# Shaping an antibody against a TrmB domain

The binder covers a patch of helices, strands and loops where charged side chains surround a few hydrophobic ones. This surface belongs to a TrmB N-terminal domain-containing transcription regulator from unclassified Candidatus Bathyarchaeota. Every structure and binding verdict here comes from computation, not measurement.

Target: MLYVKRGSGFCMPLSKFEALVLMALAREGPLTITGIRRHTGISPSAVYTAVRGLRVKGLVVEEQEKEFPFRRFITATEKGLKVAGLLRDVEKLLQGG

Starting antibody Fv: VH: EVQLVQSGPELKKPGASVKVSCKASGYTFTSNRMNWVRQAPGQGLEWMGWINTDTGEPTYADDFKGRFVFSLDTSVSTAYLQISSLKAEDTAVYYCERTNGGSNWGQGTLVTVSS VL: DIQVTQSPSSLSASVGDRVTITCITSTDSNSVRNWYQQKPGKVPKLLISGGTTLQPGVPSRFSGSGSGTDFTLTISSLQPEDVATYYCLQSRPLGYTFGQGTKVEIK

Structure prediction before any mutation:
Amino acid sequence: MLYVKRGSGFCMPLSKFEALVLMALAREGPLTITGIRRHTGISPSAVYTAVRGLRVKGLVVEEQEKEFPFRRFITATEKGLKVAGLLRDVEKLLQGG
Amino acid sequence: EVQLVQSGPELKKPGASVKVSCKASGYTFTSNRMNWVRQAPGQGLEWMGWINTDTGEPTYADDFKGRFVFSLDTSVSTAYLQISSLKAEDTAVYYCERTNGGSNWGQGTLVTVSS
Amino acid sequence: DIQVTQSPSSLSASVGDRVTITCITSTDSNSVRNWYQQKPGKVPKLLISGGTTLQPGVPSRFSGSGSGTDFTLTISSLQPEDVATYYCLQSRPLGYTFGQGTKVEIK
């Protein structure tokens, strides 16, 4: 786990659930909340909270269909994809070759 | 390696139907949605929509709501595009495409609609 | 309704020339922007994802840039094997929109 404190120091850049959700969206493309649950295995409330945190950080965007069934899809932004890529690189280095 | 292998070319008359298949291998089929992309002769690429391969739920671009139906057979890792009431303007190459960090394309299926 | 306007529609340049292709989207910069290359008789190939990330095996003479609603593909030194049609794509939660394409030829 990486630490980045807030203020002039380091603080956590992403929560565990934010990282899991972002990595799923980066791999899969746009997903509904249900789709995110299926790909991450975390609870609905944890998914909602993670998506909100990612949106505040500019790492995901969402859109709702204008017609029935009014599905709401979430996907990574360009910034989100870059962050996900860096997380994947960290993961690869920690696993080693 | 990831491969998307599409069914062969089709020659149809106006009013007929066609079903294009796209068989996936080299990855977990239900882990990624499948896109469908149309390219009419001499024209550009046109996104038709996708299908969620886990749930079977399709999403269609506005111009493709109606005669175009996406479906799956997950037991054989295959996505399908069905076009009903074929018109001459449906003559095109139809691609399936999967995005997962990169992009994998089927080889394309030429559908020709001619009297 | 999403629109992606790609320019120019075609261009002809000499080997070694710098080539620039531009896409302008009708919506803001929150979307993912990709570039595809389609050589004659071939399937499309992803060159650049997320505006700037070169795909494996893509030569470094290709680069992507831009912000807001404008984004650009640049070929710093055009080569004979770069003859192709290039497409931009804007990716949003509800779907994708391709630009109309730019045909690049050698003089």
């Amino acid at each position: 786990m990486l630490y980045v404190k807030r203020g002039s120091g380091f603080c956590m850049p992403l929560s565990k659930f934010e990282a899991l959700v972002l990595m799923a969206l980066a791999r899969e493309g746009p997903l509904t909340i249900t789709g995110i649950r299926r790909h991450t295995g975390i609870s609905p409330s944890a998914v909602y909270t993670a998506v909100r945190g990612l949106r505040v950080k500019g790492l995901v965007v969402e859109e709702q269909e204008k017609e029935f069934p009014f599905r709401r899809f979430i996907t990574a932004t360009e910034k989100g994809l870059k962050v996900a890529g860096l997380l994947r690189d960290v993961e690869k280095l920690l696993q080693g070759g | 390696e990831v491969q998307l292998v599409q069914s062969g070319p089709e020659l149809k008359k106006p009013g007929a139907s066609v079903k294009v298949s796209c068989k996936a291998s080299g990855y977990t089929f239900t882990s990624n949605r499948m896109n469908w992309v149309r390219q009419a002769p001499g024209q550009g690429l046109e996104w038709m929509g996708w299908i969620n391969t886990d749930t079977g739920e399709p999403t269609y671009a506005d111009d493709f709501k109606g005669r175009f139906v996406f479906s799956l057979d997950t037991s054989v890792s295959t996505a399908y595009l069905q076009i009903s009431s074929l018109k001459a303007e449906d003559t095109a190459v139809y691609y399936c495409e999967r995005t997962n960090g990169g992009s994998n394309w089927g080889q394309g299926t030429l559908v020709t609609v001619s009297s | 309704d999403i629109q992606v306007t790609q320019s120019p529609s075609s261009l002809s340049a000499s080997v070694g020339d710098r080539v620039t292709i531009t896409c302008i989207t009708s919506t803001d910069s929150n979307s993912v922007r990709n570039w595809y290359q389609q050589k004659p008789g071939k399937v499309p190939k992803l060159l650049i994802s997320g505006g700037t990330t070169l795909q494996p095996g893509v030569p470094s003479r290709f680069s992507g840039s831009g912000s807001g609603t404008d984004f650009t593909l640049t070929i710093s030194s055009l080569q004979p094997e770069d003859v192709a049609t290039y497409y931009c794509l804007q990716s949003r939660p509800l779907g994708y929109t391709f630009g109309q394409g730019t045909k690049v030829e050698i003089k």

Numbering runs sequentially along each chain. Each trial modifies the reference, the best design so far.

## Trial 1

Should I prioritize heavy-chain Arg33 to Gln (CDR-H1) with light-chain Leu94 to Val (CDR-L3)?

Result: No, predicted binding falls sharply, and no reliable pose emerges. Arg33 normally hydrogen-bonds to the backbone of target Glu28 and Pro30, while Leu94 rests against target residues 63–65 and Phe73. Either shorter side chain might fail to reach.

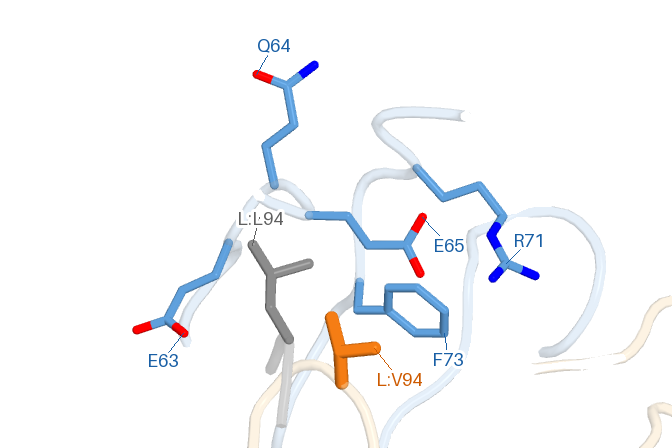
Light-chain Leu94 to Val near target Glu63, Glu65 and Phe73, with the old side chain gray, the new orange and the target blue. These views use one predicted model apiece and draw its polar contacts as dashes; some don't hold up in repeat predictions, and the text doesn't count them.

## Trial 2

Does heavy-chain Thr55 to Glu (CDR-H2) compromise binding?

Result: No, it is a predicted improvement and becomes the reference. Threonine only grazes target Arg38 and glutamate finds no lasting partner, so contacts do not explain the gain.

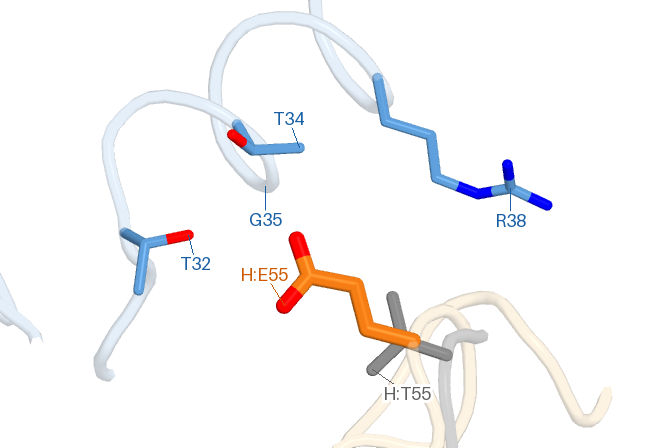
Heavy-chain Thr55 to Glu near target Thr32 and Arg38.

## Trial 3

How does light-chain Pro93 to Glu (CDR-L3) rate?

Result: Very harmful, the prediction says, with no dependable pose. Proline nestles against target Val61, Glu62, Glu63, Phe73 and Thr75. Glutamate probably frees the loop while putting negative charge beside an already acidic strand.

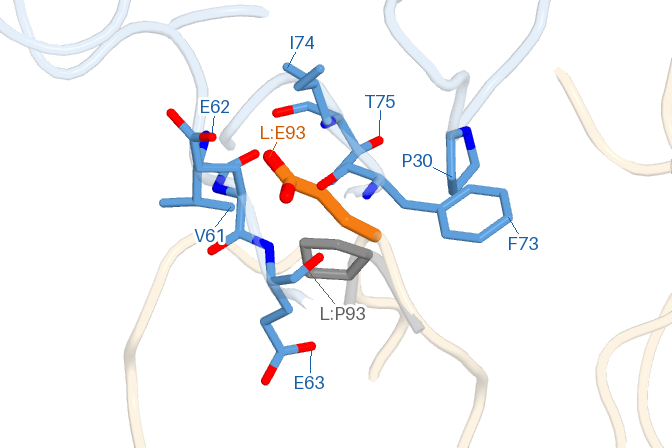
Light-chain Pro93 to Glu, overlaid on the earlier pose, near target Val61, Glu63 and Phe73.

## Trial 4

After heavy-chain Thr30 to Ala (CDR-H1) and Thr59 to Asn (CDR-H2), plus light-chain Gly51 to Ala (CDR-L2) and Pro93 to Thr, is binding more or less avid?

Result: Less avid, by prediction. Heavy-chain 59 loses its hydrogen bond to target Arg71, light-chain 93 lets go of target Val61 and Glu62, and heavy-chain Arg33 and Trp50 shed contacts too. The alanines change little, but no single culprit is isolated.

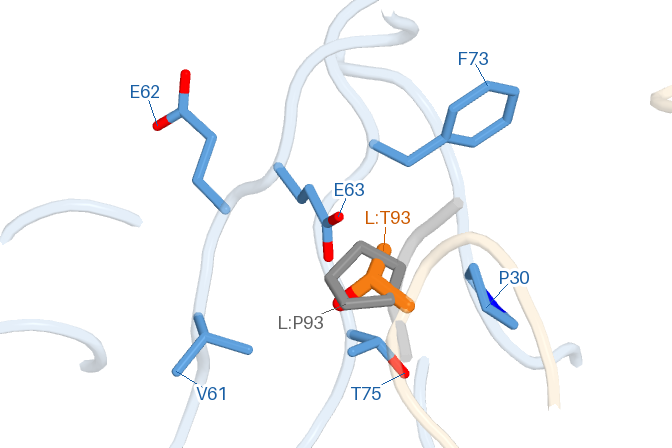
Light-chain Pro93 to Thr near target Val61, Glu63 and Phe73.

## Trial 5

What would you expect from heavy-chain Asp54 to Glu (CDR-H2) with light-chain Asn30 to Lys (CDR-L1)?

Result: Stronger predicted binding, and a new reference. The longer Glu54 trades a salt bridge with target Arg38 for packing against it and a hydrogen bond to target His39. Lys30 turns glancing contacts into packing on target Thr77 and a backbone-to-backbone hydrogen bond with target Glu78. Either may be responsible.

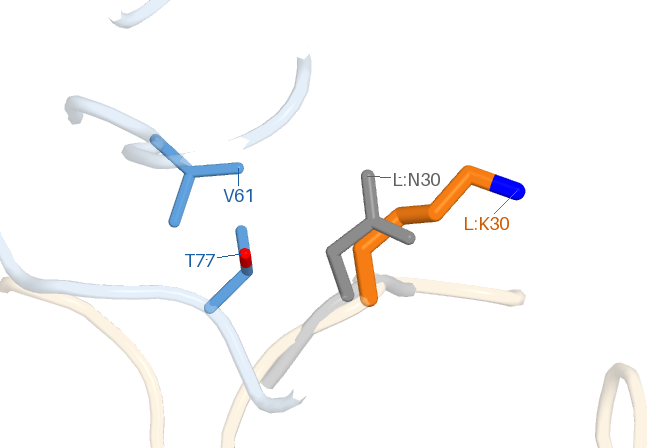
Light-chain Asn30 to Lys near target Val61 and Thr77.

## Trial 6

Will the target be held less tightly after heavy-chain Thr59 to Val plus light-chain Ser29 to Phe (CDR-L1), Gly50 to Glu (CDR-L2) and Leu94 to Asp?

Result: Yes, far less tightly in the model, and in a different pose. Val59 cannot keep the hydrogen bond to target Arg71, and Asp94 abandons leucine's packing. Phe29 and Glu50 gain contacts, but Glu50 sits close to target Glu78, where like charges probably repel.

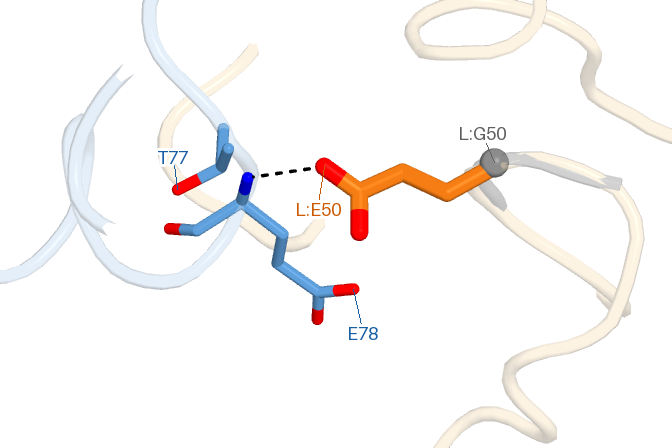
Light-chain Gly50 to Glu near target Thr77 and Glu78, with the old binder overlaid on the new pose.

## Trial 7

Is heavy-chain Arg33 to Lys worth prioritizing?

Result: Not particularly; predicted binding is about unchanged, so the reference stays. Lysine loses packing on target Gly29 and Pro30 but keeps both hydrogen bonds to the target backbone, suggesting that those matter more.

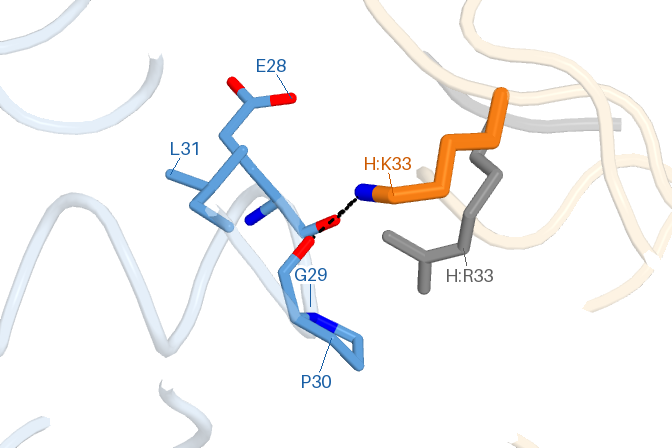
Heavy-chain Arg33 to Lys near target Glu28, Gly29 and Pro30.

## Trial 8

Does heavy-chain Glu57 to Pro (CDR-H2) compromise binding?

Result: No, predicted binding improves, and proline is carried forward. A salt bridge to target Arg71 gives way to packing and a hydrogen bond from the binder's backbone. Heavy-chain Glu55, by now paired with target Arg38, switches to packing on target Leu31 and hydrogen-bonding with target Thr32. Proline may hold the loop in a better-fitting shape.

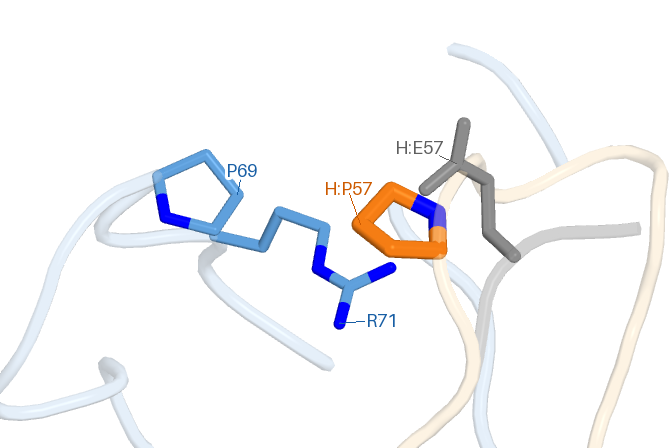
Heavy-chain Glu57 to Pro near target Pro69 and Arg71.

## Trial 9

How would you rate light-chain Thr52 to Ala (CDR-L2)?

Result: Most likely neutral in the prediction, leaving the reference in place. Removing the hydroxyl removes a hydrogen bond to target Lys82, which apparently contributes little.

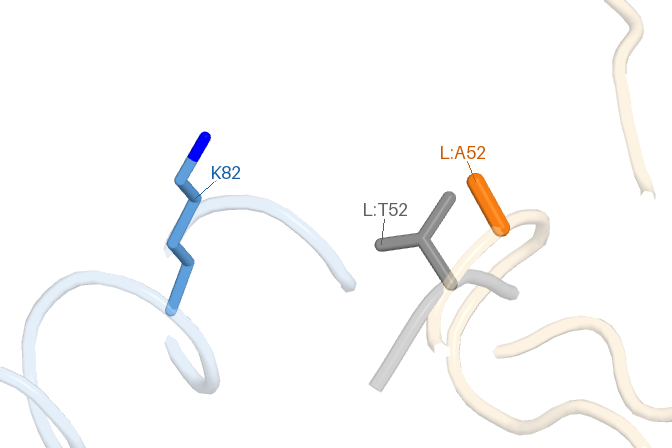
Light-chain Thr52 to Ala near target Lys82.

## Trial 10

Does binding become more or less avid with heavy-chain Ser31 to Asp (CDR-H1), Arg33 to Asn and Glu55 to Phe, plus light-chain Gly51 to Pro?

Result: Much less avid, by prediction, with no trustworthy pose. All four original residues make hydrogen bonds: Ser31 to target Glu28, Arg33 to the target backbone, Glu55 to target Thr32 and Gly51 to target Glu78. Phenylalanine's side chain cannot do this, and proline lacks a backbone NH, but the blame cannot be divided.

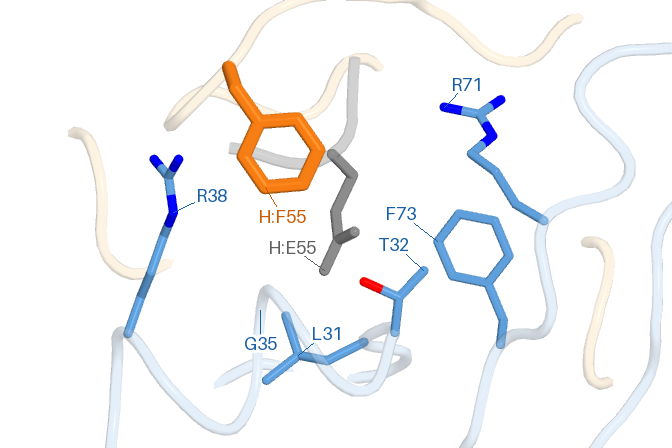
Heavy-chain Glu55 to Phe, overlaid on the earlier pose, near target Thr32, Arg71 and Phe73.

## Trial 11

What should heavy-chain Asn52 to Leu (CDR-H2) and Thr59 to Leu, with light-chain Ser29 to Thr and Arg92 to Lys (CDR-L3), do to binding?

Result: They are predicted to strengthen it, and all four join the reference. Leu59 packs against target Glu65, which threonine only brushed, and heavy-chain Trp50 gains contact with target Phe73. Lys92 preserves the salt bridge to target Glu63, while Leu52 and Thr29 make only faint contact. Better packing plausibly explains the shared gain.

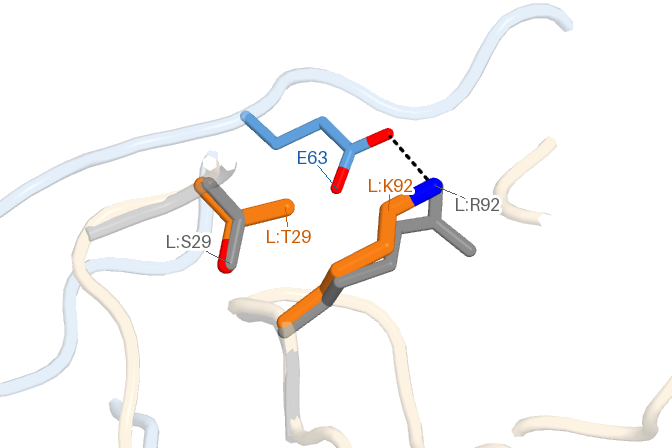
Light-chain Arg92 to Lys and Ser29 to Thr, with target Glu63.

## Trial 12

Will the grip loosen after heavy-chain Glu54 to Ile and Pro58 to Met (CDR-H2), plus light-chain Pro93 to Gly and Leu94 to Ile?

Result: Yes, predicted binding drops steeply, and no credible pose is found. Isoleucine cannot reproduce Glu54's hydrogen bond to target His39, and glycine removes Pro93's broad packing surface. Pro58 has little contact to lose, while Ile94 reshapes a residue lying on target Phe73. Any could contribute.

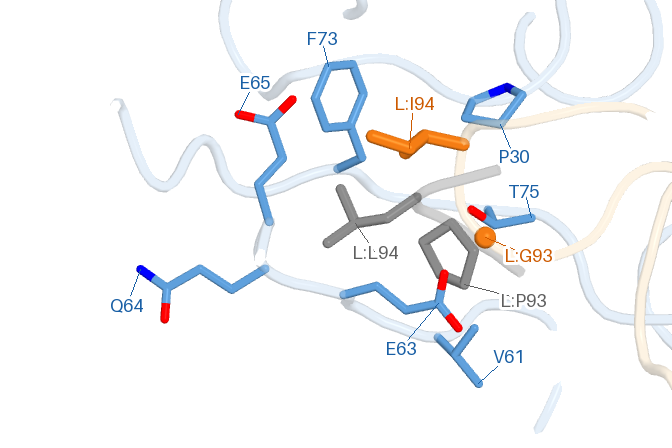
Light-chain Leu94 to Ile and Pro93 to Gly near target Val61, Glu63 and Phe73.

## Trial 13

Should I prioritize heavy-chain Pro58 to Thr?

Result: No, predicted binding falls. Threonine's backbone gains a hydrogen bond to target Arg71, but heavy-chain Glu54 and Glu55 each lose one, and Trp50 leaves target Pro30. Proline hardly meets the target, so it probably helps by positioning its neighbors.

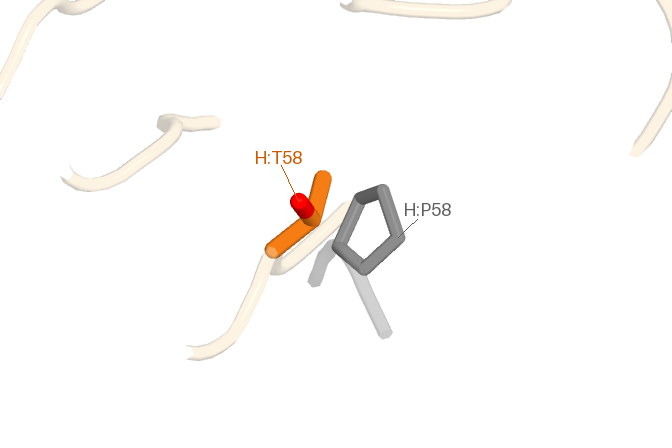
Heavy-chain Pro58 to Thr, with no target residue close enough to draw.

## Trial 14

Does light-chain Val32 to Leu (CDR-L1) compromise binding?

Result: No, it roughly matches the reference in prediction, and valine stays. Leucine loses packing on target Glu78 but keeps target Leu81, which seems to suit either hydrophobic side chain.

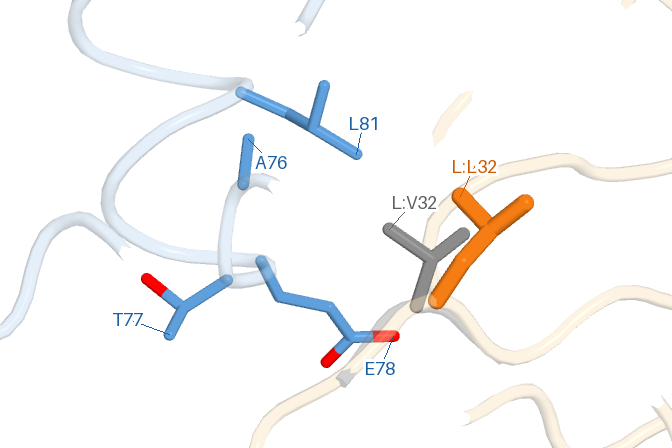
Light-chain Val32 to Leu near target Glu78 and Leu81.

## Trial 15

How does heavy-chain Arg33 to Tyr rate?

Result: Harmful, according to the model. The ring lies against target Gly29 and Pro30 but forfeits both hydrogen bonds to the target backbone, and new bonds elsewhere do not compensate. As with lysine, the outcome seems to follow those two bonds.

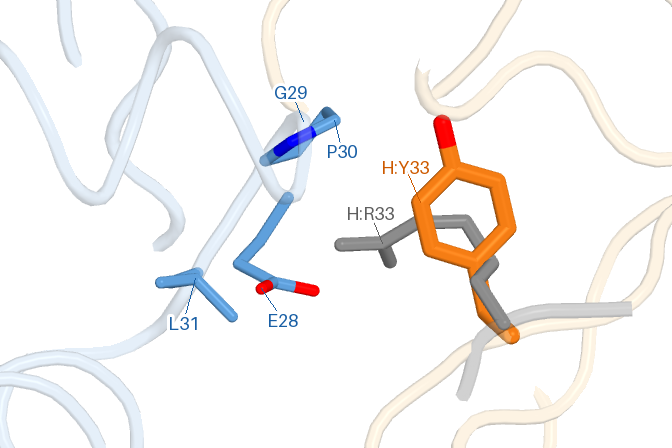
Heavy-chain Arg33 to Tyr near target Glu28, Gly29 and Pro30.

## Trial 16

After heavy-chain Glu55 to Thr and Pro57 to Lys, is binding more or less avid?

Result: Less avid, the prediction suggests. Thr55 loses glutamate's hold on target Thr32, Arg71 and Phe73. Lys57 gives up packing on target Pro69 and only skims target Arg71, a fellow positive charge. These losses apparently outweigh new CDR-H1 hydrogen bonds.

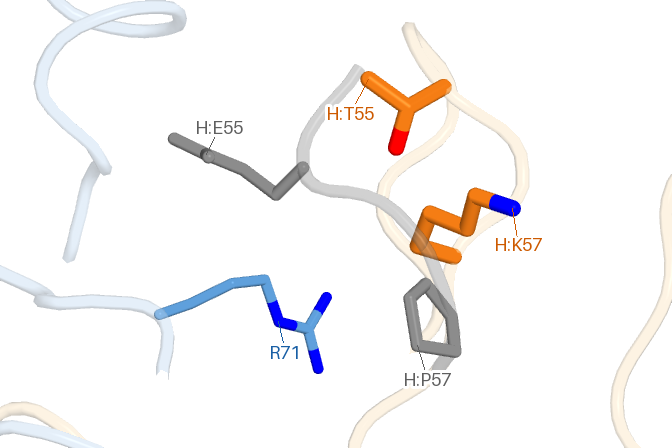
Heavy-chain Glu55 to Thr and Pro57 to Lys near target Arg71, with the old binder overlaid on the new pose.

## Trial 17

What would you expect from heavy-chain Glu55 to Thr and Leu59 to Thr, with light-chain Lys30 to Asn and Lys92 to Arg?

Result: Weaker predicted binding, with a shifted pose. Thr55 hydrogen-bonds to target Arg71 but loses target Thr32, Thr59 loosens from target Glu65, and Asn30 drops the backbone bond to target Glu78. Arg92 keeps its salt bridge, making the other three reversions likelier causes.

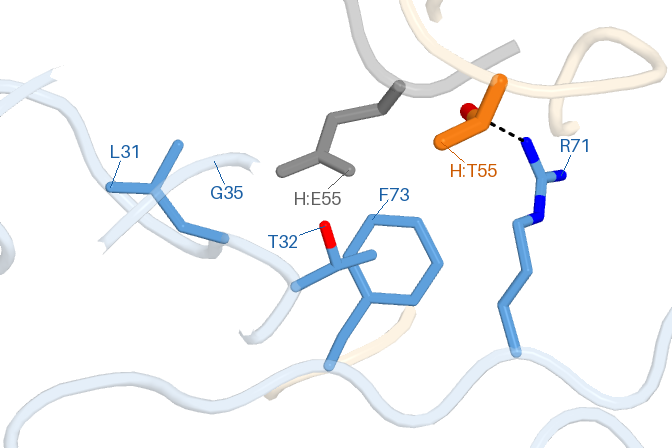
Heavy-chain Glu55 to Thr near target Thr32, Arg71 and Phe73.

## What this target wants

The best design comes from trial 11 and retains the replacements from trials 2, 5 and 8. It is predicted to bind far better than the start, with a confidently modelled interface.

Final design: VH: EVQLVQSGPELKKPGASVKVSCKASGYTFTSNRMNWVRQAPGQGLEWMGWILTEEGPPLYADDFKGRFVFSLDTSVSTAYLQISSLKAEDTAVYYCERTNGGSNWGQGTLVTVSS VL: DIQVTQSPSSLSASVGDRVTITCITSTDTKSVRNWYQQKPGKVPKLLISGGTTLQPGVPSRFSGSGSGTDFTLTISSLQPEDVATYYCLQSKPLGYTFGQGTKVEIK

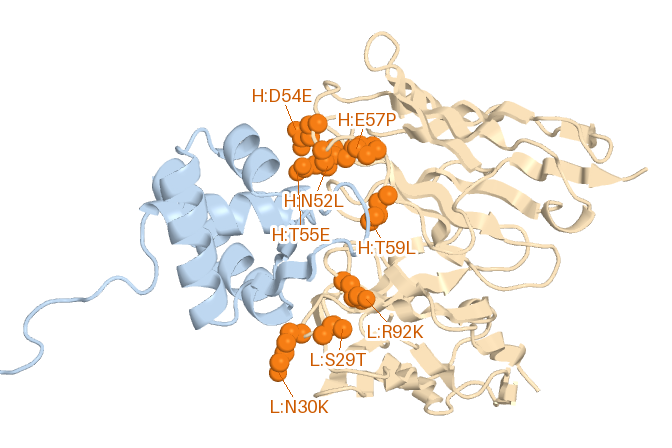
The final complex, with the target pale blue, the binder pale orange and side chains differing from the start as orange spheres.

On the heavy chain, the predictions favor a long hydrogen-bond donor, arginine or lysine, at 33 for the backbone of target Glu28 and Pro30. They favor glutamates at 54 and 55, reaching target His39 and Thr32, and prolines at 57 and 58, probably shaping the loop. Trp50 and Leu59 supply packing.

On the light chain, the favored designs keep Pro93 and Leu94 against the target strands around Phe73, a positive charge at 92 for target Glu63, and valine or leucine at 32 for target Leu81. Lys30, Arg33 and Gly51 gather around target Glu78.

The predictions discourage trading heavy-chain 33's hydrogen bonds for aromatic packing, replacing the CDR-H2 prolines or light-chain Pro93, and probably adding acidic side chains beside the target's glutamates.